Student: The target is a sensor histidine kinase from Dehalococcoides, with this sequence: MKLTGMSAELTTDKTAPIPKPVAEVLYRIFHEAIWNAQRHSKASHIDVILKIVENGVRLAVIDDGCGFNLYKSLQSGKFGGLKSMRRRAELMGGSFNIESEIGKGTSIEVFIPFSVG

The starting design is an antibody Fv: VH: DVQLQESGPSLVKPSQTLSLTCSVTGDSVSKGQWSWIRKFPGNRLEYMGYVNFRDDKFYNPSLKSRISITRDTSKNQYYLDLNSVTTEDTATYYCANRGLAYWGQGTLVTVSA VL: DIVLTQSPATLSVTPGNSVSLSCRASQSIQKRLHWYQQKSHESPRLLIKFADYLHSGIPSRFSGSGSGTDFTLSINSVETEDFGMYFCQQSYNKLRTFGGGTKLEIK

In silico complex, binder last:
Amino acid sequence: MKLTGMSAELTTDKTAPIPKPVAEVLYRIFHEAIWNAQRHSKASHIDVILKIVENGVRLAVIDDGCGFNLYKSLQSGKFGGLKSMRRRAELMGGSFNIESEIGKGTSIEVFIPFSVG
Amino acid sequence: DVQLQESGPSLVKPSQTLSLTCSVTGDSVSKGQWSWIRKFPGNRLEYMGYVNFRDDKFYNPSLKSRISITRDTSKNQYYLDLNSVTTEDTATYYCANRGLAYWGQGTLVTVSA
Amino acid sequence: DIVLTQSPATLSVTPGNSVSLSCRASQSIQKRLHWYQQKSHESPRLLIKFADYLHSGIPSRFSGSGSGTDFTLSINSVETEDFGMYFCQQSYNKLRTFGGGTKLEIK
């Protein structure tokens, strides 16, 4: 990970195993979220949180950067990975939530279940 | 592990400048965001401000132009200067980083004639 | 400024019982609300970040919930080491603000 002076903190649960297909999806979403924070947010700090819950895994990527207007970005495609991240989560039966506001940073939260249904 | 430690005088006279140093180990002040917080008698916490890796600064408007936060990356330290103190500035002062996840042990500063 | 109002100011509890502490923001702060514990002569200890994420090393009897303006810290089966002050803090604005605190004390 190329550093731009931004600090990062990873918070993870215990060593409960994560199925490979779930782990691969989480890694891709994580990478895209970090890339967006580095490129677009001017963040000083990013929190990456991986929490194993009873029926799946939650991933949160939260920065303190400049944020963006979510409505305009969906129209312009400036955060081109947003649709990709949502689709990856939804194909696994999970959910994707993003909150961003100019001046307030960006928060991405993803849930991926361990099994369908 | 990240550790922060405040140092400086414990007694300052009114109208003087309160100057504190935060010494950091286990992380670099050249990255991230570095904050000062104080706790008044009676358990009221007040965020004072920060300096970040870009040398951007934010100061609590209630402190106006009395406050300055600076850093020295070669010493891995950052500093608080609070001018023209009064007895109302008596508090325990903390340095903190990483979204206020890591705090120093705190230093009590008394402003007294 | 974003005002955080904590209630109750003091909460008396017998060890083993569960409690909930409230923090209310004067405007929506999304989920940028954090919970701290502070015991006498110690620095604040981060318990919960971003409303409901347990910080590393914090016992699982602590949990958080809420978004927008209403937030709750819950302690399931209070232990004797849990007594002390609890503060909420918002990071929605550059000007961070803290709640007035809740004192958790033995009944």
């Amino acid at each position: 990970m190329k550093l731009t002076g931004m600090s990062a903190e990873l918070t993870t649960d215990k060593t409960a195993p994560i199925p490979k297909p779930v782990a691969e999806v989480l890694y891709r979403i994580f990478h895209e979220a970090i890339w967006n924070a580095q490129r677009h947010s001017k963040a000083s700090h990013i929190d990456v949180i991986l929490k194993i819950v009873e029926n799946g895994v939650r991933l949160a990527v939260i920065d303190d950067g400049c944020g963006f207007n979510l409505y305009k970005s969906l129209q312009s495609g400036k955060f081109g990975g947003l649709k990709s991240m949502r689709r990856r989560a939804e194909l696994m039966g999970g959910s994707f939530n993003i909150e961003s506001e100019i001046g307030k940073g960006t928060s991405i939260e993803v849930f991926i279940p361990f099994s369908v249904g | 592990d990240v550790q922060l430690q405040e140092s400086g005088p414990s007694l300052v006279k009114p109208s003087q400048t309160l100057s504190l140093t935060c010494s950091v180990t286990g992380d670099s002040v050249s990255k991230g965001q570095w904050s000062w917080i104080r706790k008044f008698p009676g358990n009221r916490l007040e965020y004072m401000g920060y300096v970040n890796f870009r040398d951007d600064k934010f100061y609590n408007p209630s402190l106006k132009s009395r406050i300055s936060i600076t850093r020295d990356t070669s010493k891995n330290q950052y500093y608080l200067d609070l001018n023209s103190v009064t007895t109302e500035d008596t508090a325990t002062y903390y340095c903190a980083n990483r979204g206020l996840a890591y705090w120093g042990q705190g230093t009590l500063v008394t402003v007294s004639a | 400024d974003i005002v955080l109002t904590q209630s109750p100011a003091t909460l008396s509890v017998t060890p083993g019982n569960s409690v909930s502490l409230s923090c209310r923001a004067s405007q929506s702060i999304q989920k940028r609300l954090h919970w701290y514990q502070q015991k006498s002569h110690e620095s604040p200890r981060l318990l919960i970040k971003f409303a409901d994420y347990l910080h590393s090393g914090i016992p699982s009897r602590f949990s958080g919930s809420g978004s927008g303006t209403d937030f709750t810290l819950s302690i399931n089966s209070v232990e004797t080491e849990d007594f002390g002050m609890y503060f909420c803090q918002q990071s929605y604005n550059k000007l961070r603000t803290f709640g007035g605190g809740t004192k958790l004390e033995i009944k």

How does it sit on the target?

Tutor: Every structure and outcome here is computed, not measured. Numbering runs sequentially along each chain, and residues not marked heavy or light are the target's.

The light chain lies across the target's strands. Light K49, F50 and Y53 cover D47, I49, A60 and I62, while light R32, Y92 and N93 gather around K104. The heavy chain meets the loops containing G5 and K42 to S44. This design is our reference until another comes out ahead.

Student: What happens with heavy F53Y and light Y53S/S56I?

Tutor: Predicted binding is weaker. Heavy Y53, in CDR-H2, adds contact with M6 and a hydrogen bond to the A43 backbone. In CDR-L2, however, light S53 keeps only I49, losing A60 and the hydrogen bond to E109. Light I56 has no stable partner, and light K49 leaves I49. Losing the light-chain ring may outweigh the heavy-chain gains.

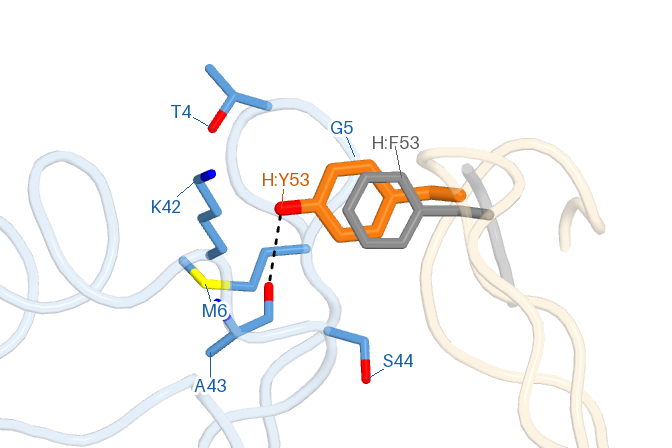
Heavy F53Y near G5, M6, A43 and S44, with the old side chain gray, the new one orange and target residues blue. Only one of the repeated predictions is pictured each time, with dashes for its possible hydrogen bonds; some don't hold up in repeat predictions, and the text doesn't count them.

Student: And heavy R98F with light R32T/Y53F?

Tutor: The calculation strongly disfavors it and gives no reliable pose. In the reference, heavy R98 of CDR-H3 rests against H45, light R32 of CDR-L1 hydrogen-bonds to the D63 and K104 backbones, and light Y53 bonds to E109. Removing both arginines and the tyrosine hydroxyl plausibly costs too much polar contact.

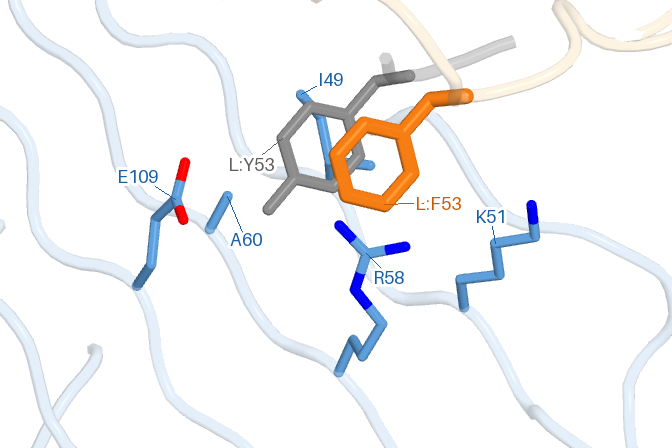
Light Y53F beside I49, A60 and E109.

Student: How about heavy R54N with light K49R/F50Q?

Tutor: It comes out far behind in the prediction, with its placement uncertain. Asparagine may be too short for heavy R54's hydrogen bond to the K42 backbone, and glutamine lacks the ring that light F50 lays on D47 and I62. Arginine keeps the charge of light K49, a framework residue, but perhaps not its fit between T11 and D47.

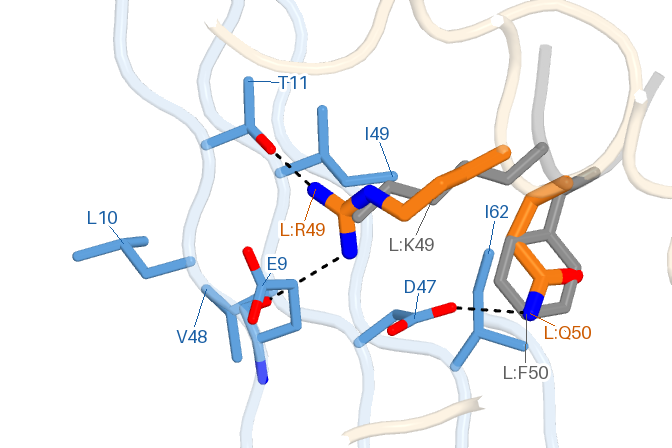
Light K49R/F50Q among T11, D47, I49 and I62.

Student: What do heavy G32E and light R32L/F50H do?

Tutor: They weaken predicted binding, and the pose shifts. Heavy E32, in CDR-H1, touches S7 in place of glycine's backbone bond to G5. Light H50 still covers D47 and I62 and adds I49, but light L32 cannot donate arginine's hydrogen bonds and loses contact. The salt bridges from light K31 to E109 and light K49 to D47 also go. I infer that the lost backbone bonds help position the Fv.

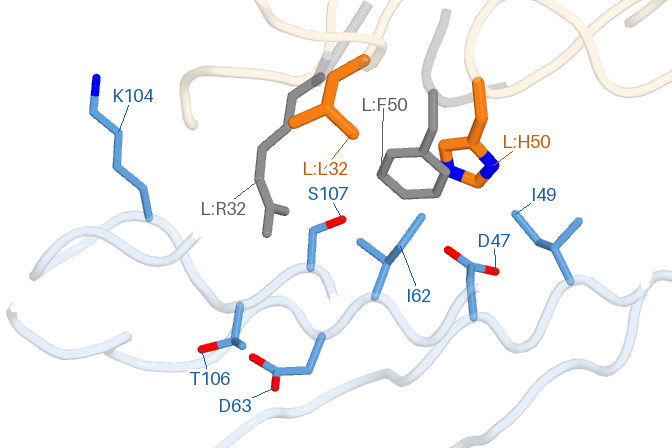
Light R32L/F50H with D47, I62, D63 and K104.

Student: What about light K31R/Y53I/L54F?

Tutor: Predicted binding is much weaker, and no trustworthy pose emerges. Light R31 keeps the charge that pairs with E109, but light I53 cannot hydrogen-bond to that glutamate, and light F54 adds bulk where leucine only grazes T11. Any of these could contribute.

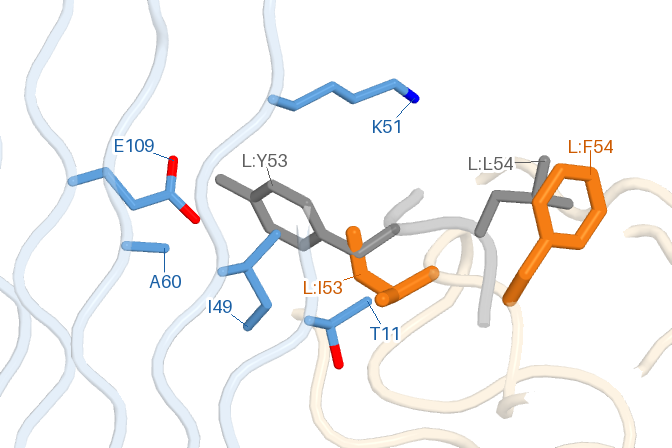
Light Y53I/L54F near T11, I49, A60 and E109.

Student: And heavy R54V with light F50L/S56G?

Tutor: This falls far behind in the prediction, without a dependable structure. Light S56 hardly meets T11, so I would sooner suspect the loss of heavy R54's bond to K42 or of light F50's flat face over D47 and I62.

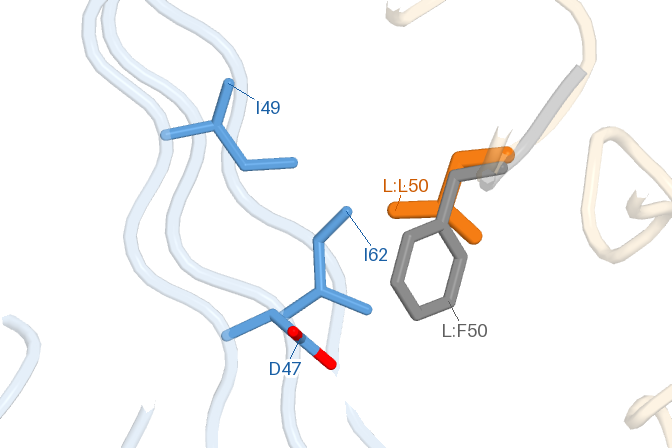
Light F50L, laid onto the reference pose, beside D47, I49 and I62.

Student: How does heavy K31L/F53I/R98F fare?

Tutor: It is strongly disfavored by the calculation, which cannot place it with confidence. In the reference, heavy K31 and F53 lie against G5, and heavy R98 against H45. Removing two positive charges and reshaping these contacts may suit this largely polar surface poorly.

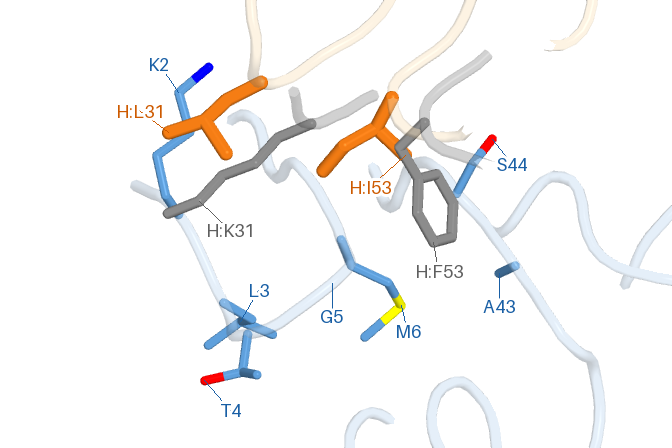
Heavy K31L/F53I around T4, G5, M6 and S44.

Student: What of heavy G32P/Y102F with light Y53W?

Tutor: It comes out about level in the prediction, so the reference stays. Light W53 spreads over I49, K51, R58, L59 and A60 but drops the E109 bond. Heavy P32, lacking a backbone NH, trades the G5 bond for contact with S7, and heavy F102 loses a faint touch on E9. Salt bridges form from heavy R98 to D64 and light D52 to R58, while light K49 loses its bridge to D47. Gains and losses may cancel.

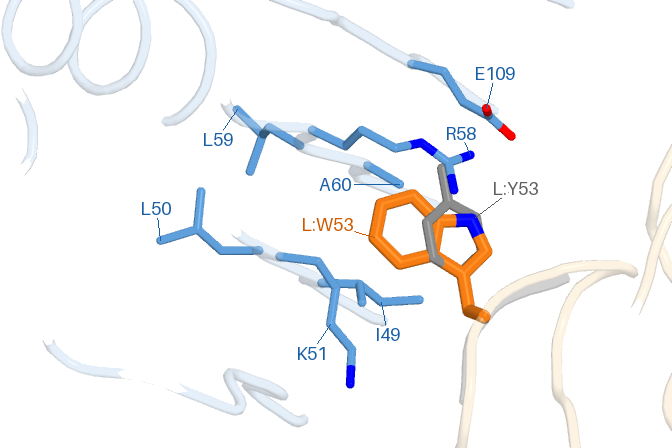
Light Y53W with I49, K51, R58, L59 and A60.

Student: And light R32H/H55L/Y92L?

Tutor: The calculation disfavors it. Light H32 bonds to S107 instead of the D63 and K104 backbones. Light L92, in CDR-L3, still touches K104 but cannot bond to E101, and light L55 gives up a marginal contact with E9. The pose moves, and light Y53 loses A60 and E109. Histidine may lack the reach to anchor the loop as arginine does.

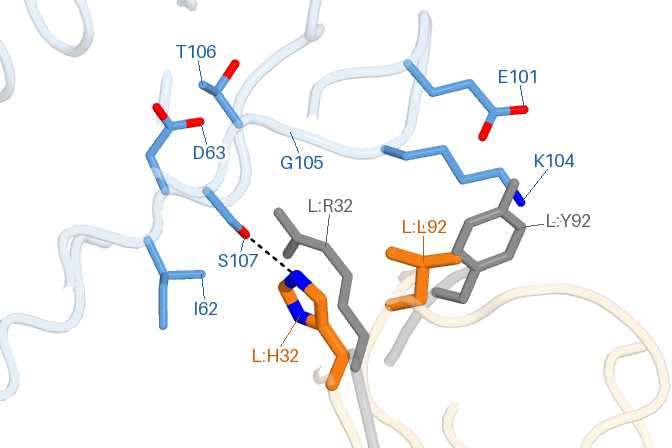
Light R32H/Y92L near D63, E101, K104 and S107.

Student: What follows from heavy F53N with light Q30H/K49V?

Tutor: Predicted binding is weaker. Heavy N53 gains a hydrogen bond to the G5 backbone and light H30 gains one to E99. Yet heavy N53 leaves S44, and light V49 keeps only I49, losing the T11 bond and D47 salt bridge. The new bonds apparently do not repay those losses.

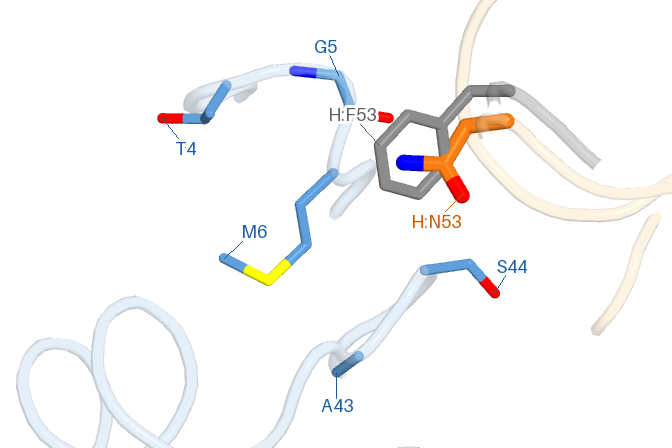
Heavy F53N beside G5, A43 and S44.

Student: How about heavy R54F with light S56A/Y92Q?

Tutor: The prediction puts it far behind and leaves the pose unresolved. Phenylalanine cannot reproduce heavy R54's side-chain bond to K42, and glutamine removes light Y92's ring from K104. Both seem likelier causes than the peripheral light S56A.

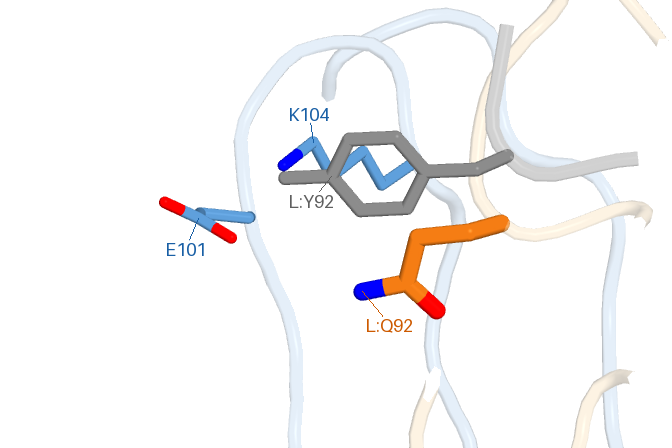
Light Y92Q with E101 and K104.

Student: And heavy N52L with light R32G/Y92K?

Tutor: Predicted binding is far weaker, with no credible pose to inspect. Light G32 has no side chain to reach the target backbone, and light K92 would bring positive charge near K104. Heavy L52 puts a hydrophobic group where asparagine brushes S44. Their separate effects are unknown.

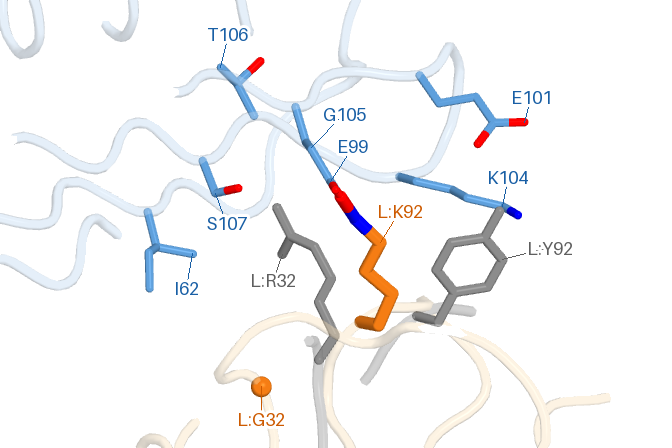
Light R32G/Y92K near E101, K104 and G105.

Student: What does heavy Q33K/N52D/F53Y give?

Tutor: It comes out ahead in the prediction and becomes the reference. Heavy Q33 and N52 scarcely reach the target. Now heavy K33 lies against S44 and forms a salt bridge with D64, while heavy D52 hydrogen-bonds to S44. Heavy Y53 keeps the ring contacts with G5 and S44 and bonds to the A43 backbone. Adding polar partners while preserving the packing probably helps, though no single substitution can take the credit.

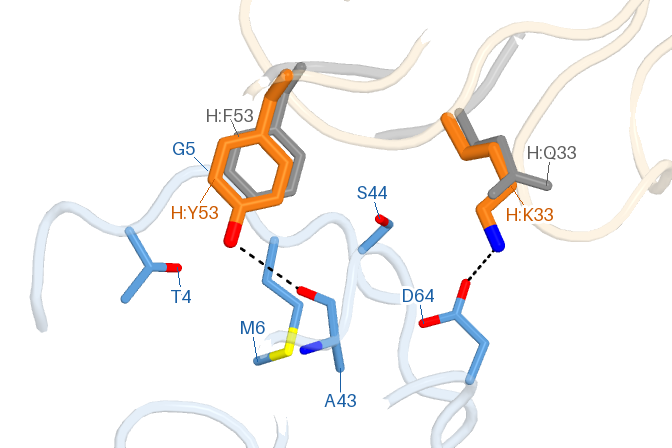
Heavy Q33K/F53Y with G5, A43, S44 and D64.

Student: From there, what about heavy Y53F with light K49G/S56G?

Tutor: It is heavily disfavored by the calculation, and its pose is unreliable. Heavy F53 lacks the hydroxyl for A43, and light G49 lacks the side chain that meets T11, D47 and I49. Since the starting design docks with heavy F53, I suspect the missing lysine, perhaps along with looseness from two glycines.

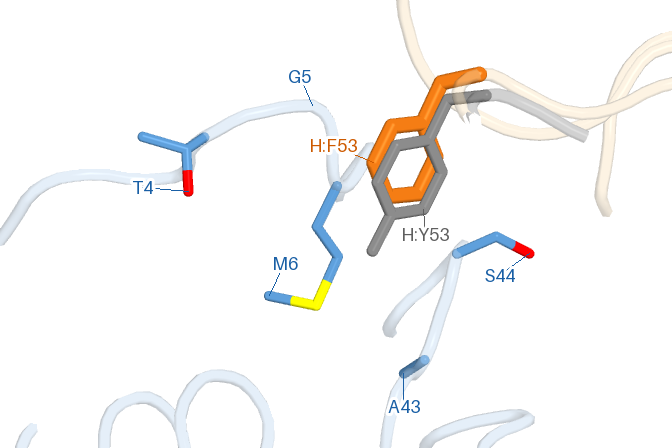
Heavy Y53F beside G5, A43 and S44.

Student: And heavy K31R with light Y92H/N93S?

Tutor: That comes out behind in the prediction. Heavy R31 touches G5 just as lysine does. Light H92 stays against K104 but loses the E101 bond, and the shorter light S93 no longer bonds to K104. The weakened CDR-L3 contacts are the likelier cause.

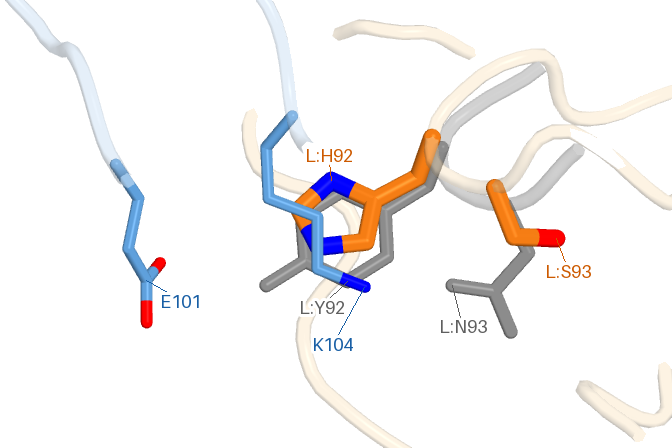
Light Y92H/N93S near E101 and K104.

Student: What happens with light Q30R/D52E/Y92W?

Tutor: Predicted binding is stronger, and this becomes the reference. Light R30 replaces a hydrogen bond to E101 with salt bridges to both E99 and E101. Light W92 gives up tyrosine's hydrogen bond but lies across E101 and K104, and light R32 gains a bond to S107. Light E52 keeps aspartate's bridge to R58, although it sits near the like-charged E109, which loses its bridge to light K31. Matching the acidic pair and broadening the ring plausibly outweigh those costs.

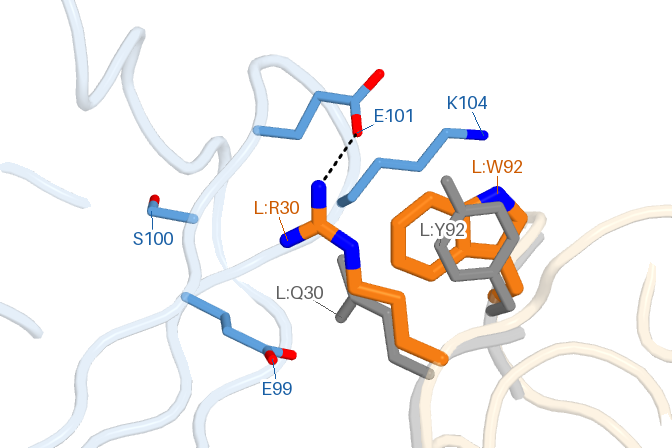
Light Q30R/Y92W with E99, E101 and K104.

Student: How about heavy K33H/R54L with light N93D?

Tutor: Predicted binding is much weaker. Heavy H33 hydrogen-bonds to S44 but loses the D64 salt bridge, heavy L54 lets go of K42, and heavy R98 and Y102 lose the bonds they make to E9 in the reference. New salt bridges from light D93 to K104 and light K49 to E9 apparently cannot make up for the heavy chain's losses.

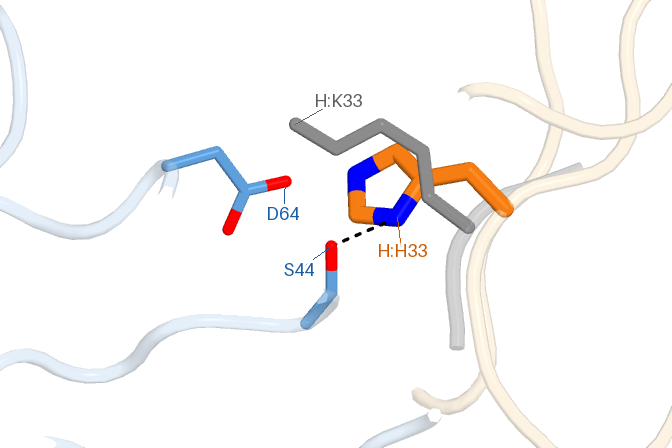
Heavy K33H beside S44 and D64.

Student: Which design is best overall?

Tutor: The one carrying heavy Q33K/N52D/F53Y and light Q30R/D52E/Y92W. Its predicted binding is far stronger than the starting design's, and its modelled interface is moderately confident.

Its sequence is: VH: DVQLQESGPSLVKPSQTLSLTCSVTGDSVSKGKWSWIRKFPGNRLEYMGYVDYRDDKFYNPSLKSRISITRDTSKNQYYLDLNSVTTEDTATYYCANRGLAYWGQGTLVTVSA VL: DIVLTQSPATLSVTPGNSVSLSCRASQSIRKRLHWYQQKSHESPRLLIKFAEYLHSGIPSRFSGSGSGTDFTLSINSVETEDFGMYFCQQSWNKLRTFGGGTKLEIK

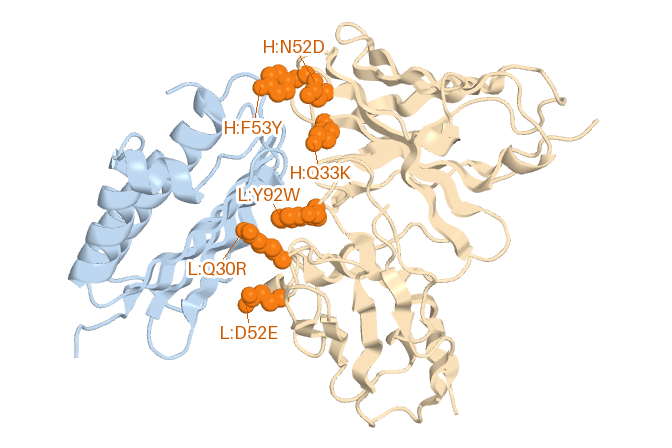
The whole final complex, with the target pale blue, the binder pale orange and the substituted side chains as orange spheres.

Student: So what does this target want from a binder?

Tutor: The predictions favor positive side chains facing its acids: heavy K33 at D64, heavy R98 at E9, light R30 at E99 and E101, and light K49 at D47. They favor arginines that reach target backbone at heavy 54 and light 32, and hydrogen-bonding partners for S44 and K104 at heavy 52 and light 93. Aromatic rings supply the packing at heavy 53 and light 50, 53 and 92.

They disfavor designs that swap those rings for smaller side chains, and every design replacing heavy R54, light R32 or light K49 falls behind. Because the substitutions come in groups, each position's role is an inference. Overall, the calculation favors adding complementary contacts while keeping these anchors.